Substitutions in a minibinder against an Lrs14-like protein

The target is the transcriptional regulator Lrs14-like protein from Sulfolobus acidocaldarius.

Target sequence: MSKEMKVSFPGGKEVTMGDLISFIYGLPKSDIDVLQVLISQKRRMSSDEIADVLKVSKASINKSLNNLYDKGLILREKEEAGEEKKKGRPSYIYWVDGERLYEKLERDLETLASQIKKELEERMQSI

Starting binder sequence: QSELERIFEAMDTMPPPEAVDYAVEQAQEFLRRNGENEEARLIARAIIVVAIIEAFLRERREQQ

All structures and outcomes here are computed predictions, and none has been tested by experiment.

Step 1 makes F30W, in the binder's second helix, and is classed as neutral for predicted affinity. Neither version can be placed reliably on the target, so there are no contacts to compare. The starting design remains the parent, the best design so far, on which the next step builds.

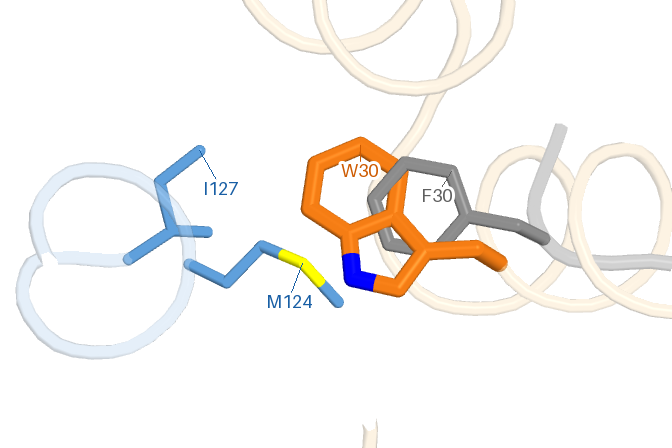
F30W with target M124 and I127, showing the old side chain in gray, the new one in orange and target residues in blue. Throughout, dashed lines are the polar contacts of just the one model drawn; some don't hold up in repeat predictions, and the text doesn't count them.

Step 2, A46F with E54D in the third helix, likely makes a looser binder than the parent. One substitution adds bulk and the other shortens an acid, but with the placement still uncertain, contacts cannot explain the loss. Both are dropped.

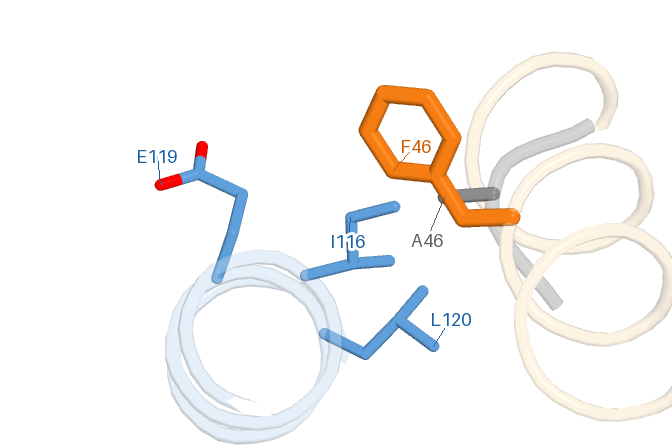
A46F with target I116, E119 and L120.

Step 3 pairs P17D in the second helix with R60F in the third, and the predicted consequence for binding is a large gain. The binder now takes a defined position, with F60 against target M5, M17, Y102, L105, E106 and L109, while D17 has no consistent partner. A phenyl ring plausibly suits this mostly nonpolar pocket better than a charged arginine, although the step does not separate the substitutions. Both enter the new parent.

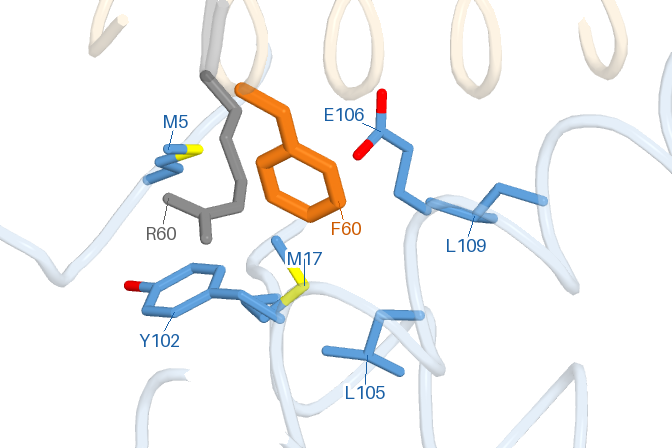
R60F with target M5, M17, Y102, L105, E106 and L109.

Step 4 applies F60I and R61I near the end of the third helix, which is predicted to disfavor binding. I60 keeps target M5, M17 and Y102 but loses L105, E106 and L109. Binder R61 forms salt bridges with target E106 and E110, whereas I61 only grazes E106. Reduced packing and lost charge pairing may both contribute, and the parent stays.

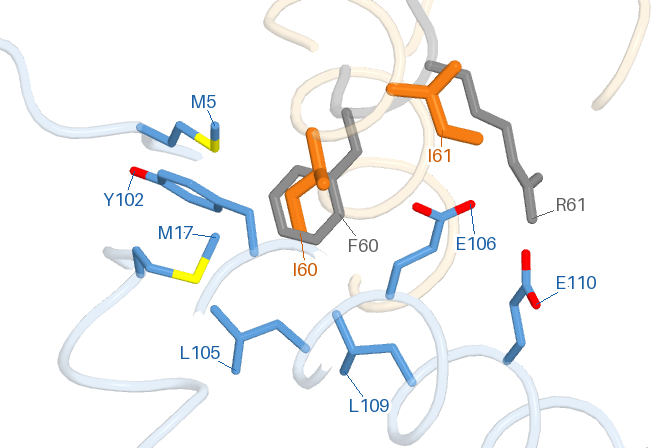
F60I and R61I with target M5, M17, Y102, L105, E106, L109 and E110.

In step 5, the third-helix variant with E39R and F56W falls far short of the parent in modelled binding. In the parent, E39 pairs with target R123, and F56 nestles among target M5, K6, V7, V15, T16, M17 and L20. The variant has no dependable placement and is discarded. Charge repulsion at 39 or crowding at 56 could be responsible.

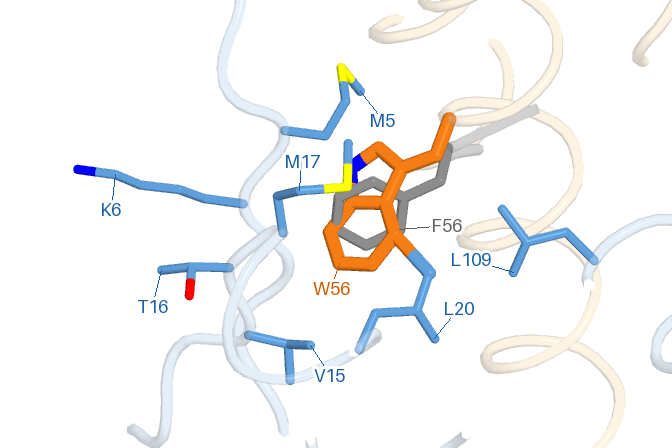
F56W with target M5, K6, V15, T16, M17, L20 and L109.

Step 6, I52V with F60R in the same helix, probably leaves the binder holding the target far less tightly. It trims I52, which lies against target F9 and V15, and returns a charge to the position that fills the pocket by target M17 and L105. The placement becomes uncertain again, consistent with a need for F60, though I52V may share the blame. Neither is kept.

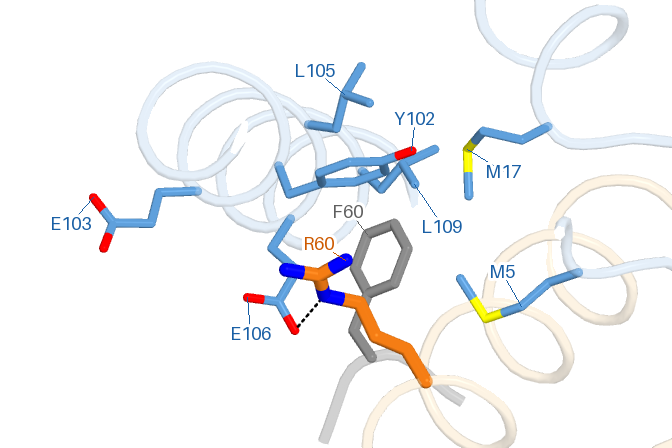
F60R with target M5, M17, Y102, L105, E106 and L109.

Step 7 combines L42N and L57W, both in the third helix, and is classed as strongly reducing predicted affinity. The parent's L42 rests on target R123, and its L57 on target E106, L109 and E110. The variant has no well-defined binding position, perhaps because asparagine gives up nonpolar contact or tryptophan is too bulky. The parent stands.

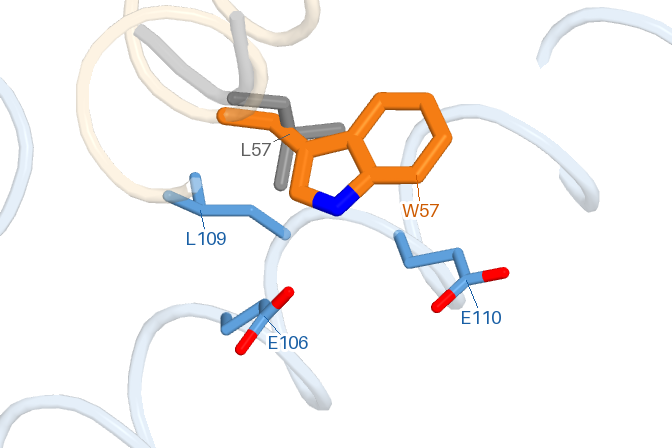
L57W with target E106, L109 and E110.

Step 8, L42F alone, likely makes the binder neither tighter nor looser. Phenylalanine lies against target R123 as leucine does, suggesting that this spot accepts a larger nonpolar group without rewarding it. L42 stays.

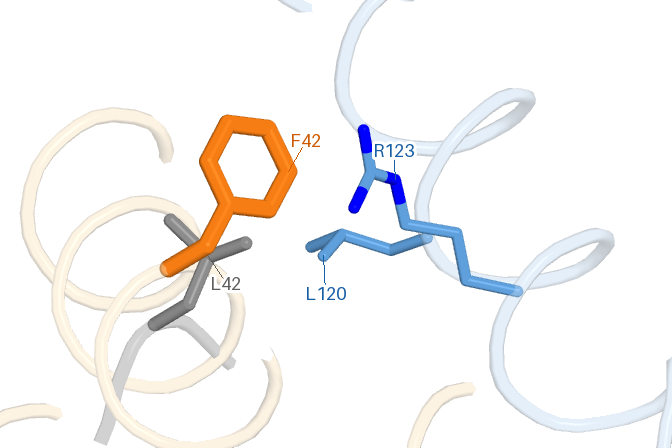
L42F with target L120 and R123.

Step 9 makes E54Q and L57K in the third helix, and the computed consequence for binding is a large loss. E54Q removes the charge that pairs with target K117, and L57K puts a charge where leucine meets target L109. Although target E106 and E110 might seem to welcome a lysine, no reliable complex emerges. Either substitution could be the cause, and both are dropped.

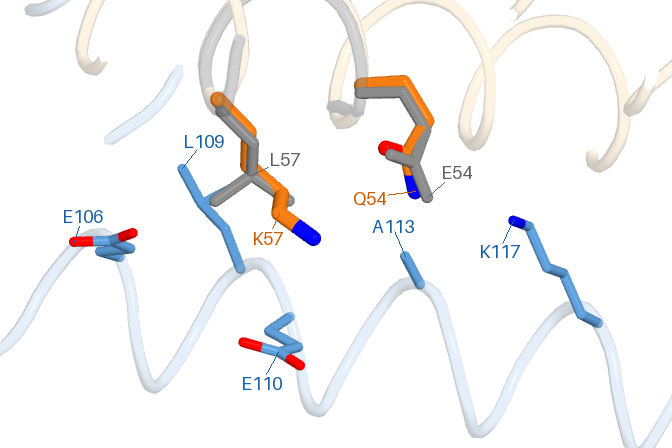
L57K and E54Q with target E106, L109, E110, A113 and K117.

Applied to the parent in step 10, E54Y and F56W are expected to disfavor binding strongly. The salt bridge to target K117 cannot form, the ring beside target V15, M17 and L20 grows, and the binder's position is unresolved. Tryptophan at 56 is again suspect, but again comes with a second change. The parent is retained.

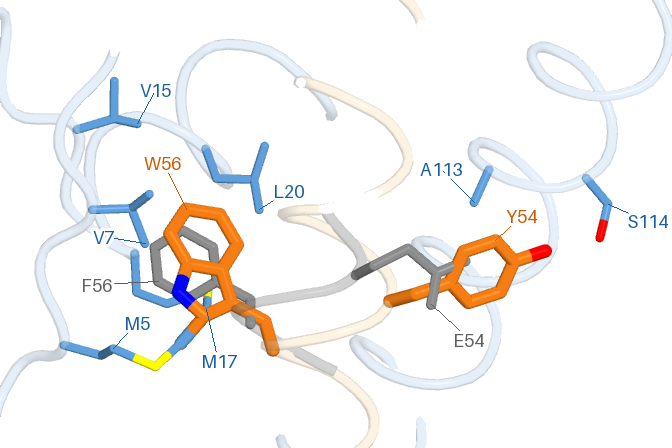
F56W and E54Y with target M5, V7, V15, M17, L20, A113 and S114.

In step 11, the first-helix variant E5Q parallels the parent in predicted binding. Binder E5 sits near the like charge of target E121, and neutral Q5 just brushes that residue. Removing the apparent repulsion brings no clear benefit, perhaps because solvent already screens it, so E5 remains.

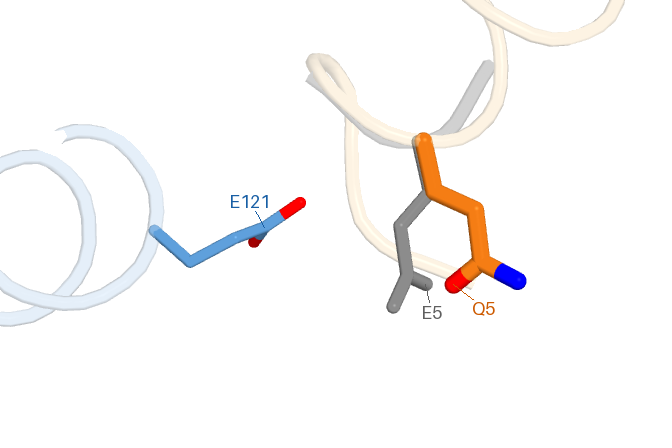
E5Q with target E121.

Step 12, F56Y, probably leaves the binder much more weakly bound. A single added hydroxyl is enough to unsettle the modelled complex. The likely reason is that the pocket formed by target M5, V7, V15, M17 and L20 has neither room nor a polar partner for it. F56 is kept.

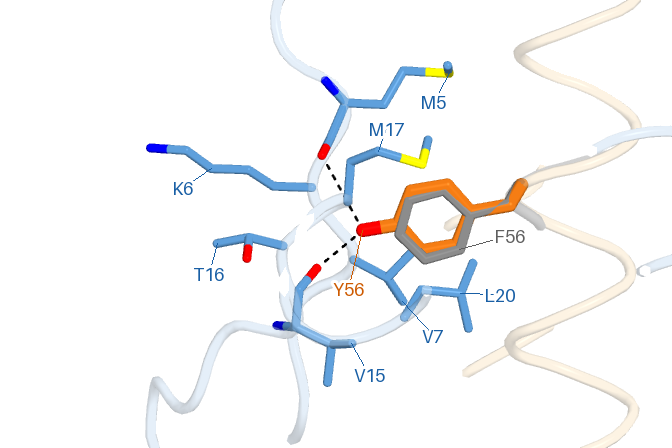
F56Y with target M5, K6, V7, V15, T16, M17 and L20.

Step 13 joins F56L with F60Y and is classed as sharply lowering predicted affinity. The parent's two rings occupy adjoining pockets that share target M5 and M17, while the variant cannot be placed with confidence. Leucine may underfill one pocket and tyrosine may be too polar for the other, but their effects are not separable. The parent is unchanged.

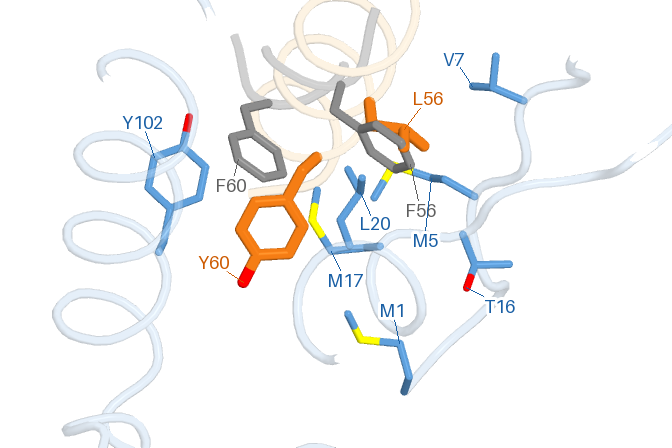
F56L and F60Y with target M5, V7, M17, L20 and Y102.

Step 14, L57I, likely gives a binder about as tight as the parent. Isoleucine keeps target L109 and E110 and lets go of E106, while binder R61 gains packing against target E106, and binder Q63 against target Y102. These small shifts appear to balance, and L57 stays.

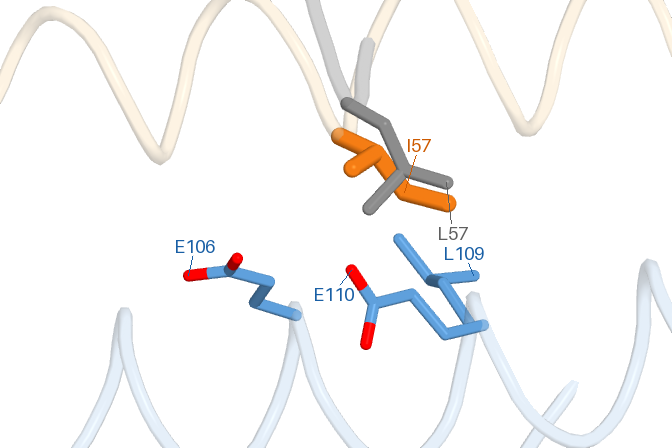
L57I with target E106, L109 and E110.

Step 15 makes N34Y, at the end of the second helix, and the predicted consequence for binding is a gain. Asparagine scarcely reaches target I127, whereas tyrosine packs against it. The ring presumably offers this nonpolar terminal residue a broader surface than a small amide can. Y34 enters the parent.

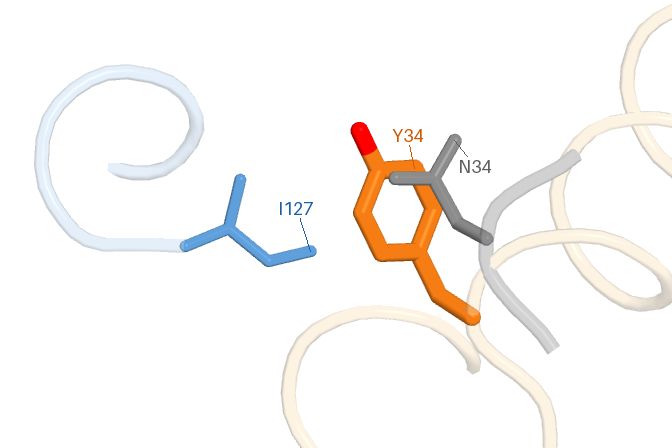
N34Y with target I127.

Step 16 applies N37G, in the loop before the third helix, and E59K, within that helix, which together are predicted to favor binding. E59 contacts only target M5, while K59 also meets target V7 and hydrogen-bonds to the backbone of target K6. Binder D17 gains a hydrogen bond to the backbone of target S8. G37 gives up a faint contact with target I127 but may ease the turn, so the credit cannot be assigned to lysine alone. Both are carried forward.

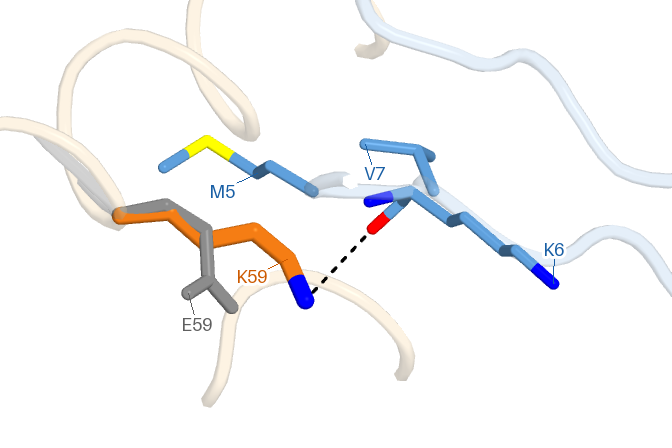
E59K with target M5, K6 and V7.

In step 17, the third-helix variant with V49I and K59E underperforms the parent in computed binding. V49 only skims target I116, and I49 reaches target F23. However, E59 retains just target M5, and the hydrogen bonds to target K6 and S8 both disappear. This supports a role for K59 without showing what V49I does alone. Neither is adopted.

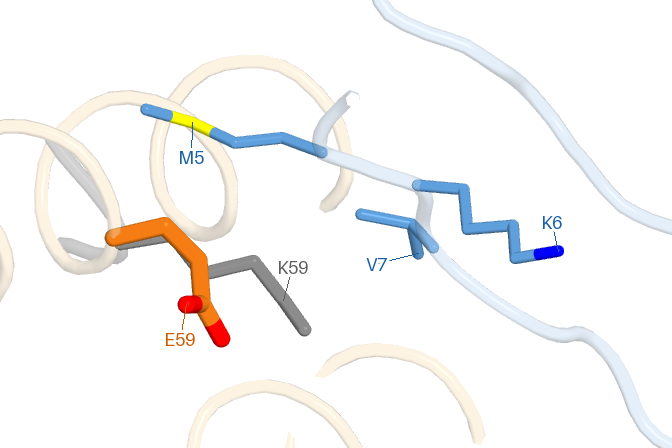
K59E with target M5, K6 and V7.

Step 18, L57Y, probably leaves the binder attached far less tightly. Tyrosine keeps target E106 and E110 but loses L109, and binder R61 loses its salt bridge to target E110. Binder V24 shifts from target F9 to P10, and binder I53 picks up target A113. The ring seems too bulky here, disturbing its neighbors in a way that costs more than it adds, so the parent stays.

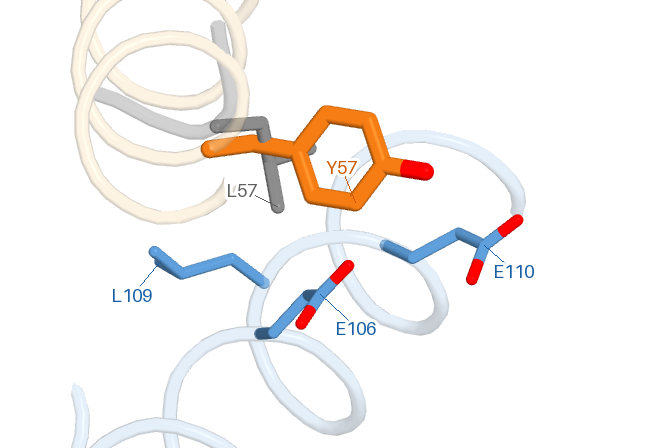
L57Y with target E106, L109 and E110.

The best design overall is the one from step 16, carrying P17D, N34Y, N37G, E59K and R60F. It is predicted to bind far better than the start, with a confidently modelled interface.

Final binder sequence: QSELERIFEAMDTMPPDEAVDYAVEQAQEFLRRYGEGEEARLIARAIIVVAIIEAFLRKFREQQ

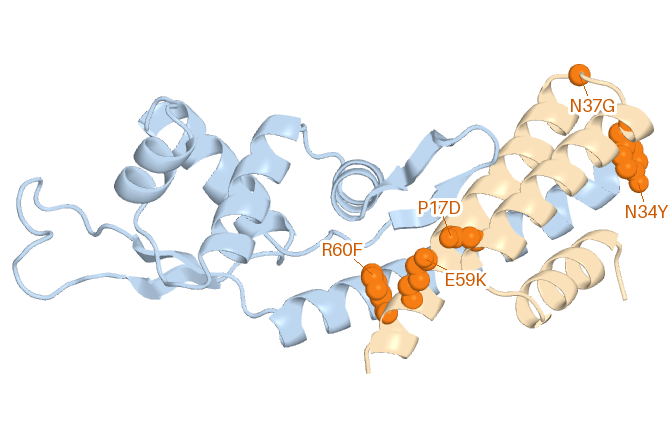
The final complex, with the target in pale blue, the binder in pale orange and side chains that differ from the start as orange spheres.

The predictions favor a binder whose third helix sets phenylalanines at 56 and 60 into the nonpolar pockets around target M5 and M17, with a medium aliphatic residue, leucine or isoleucine, at 57 against target L109. Around this core, the best design pairs binder E39, E54 and R61 with target R123, K117 and E106/E110, respectively, although none of these salt bridges is tested alone. At the edges, the predictions favor tyrosine at 34 against target I127 and, together with glycine at 37, lysine at 59 reaching the backbone of target K6.

They offer no clear reward for phenylalanine at binder position 42 or for neutralizing binder E5. The clearest things to avoid are tyrosine at 56 or at 57. Paired substitutions also argue, less firmly, against tryptophan or leucine at 56, tryptophan or lysine at 57, and arginine, isoleucine or tyrosine at 60.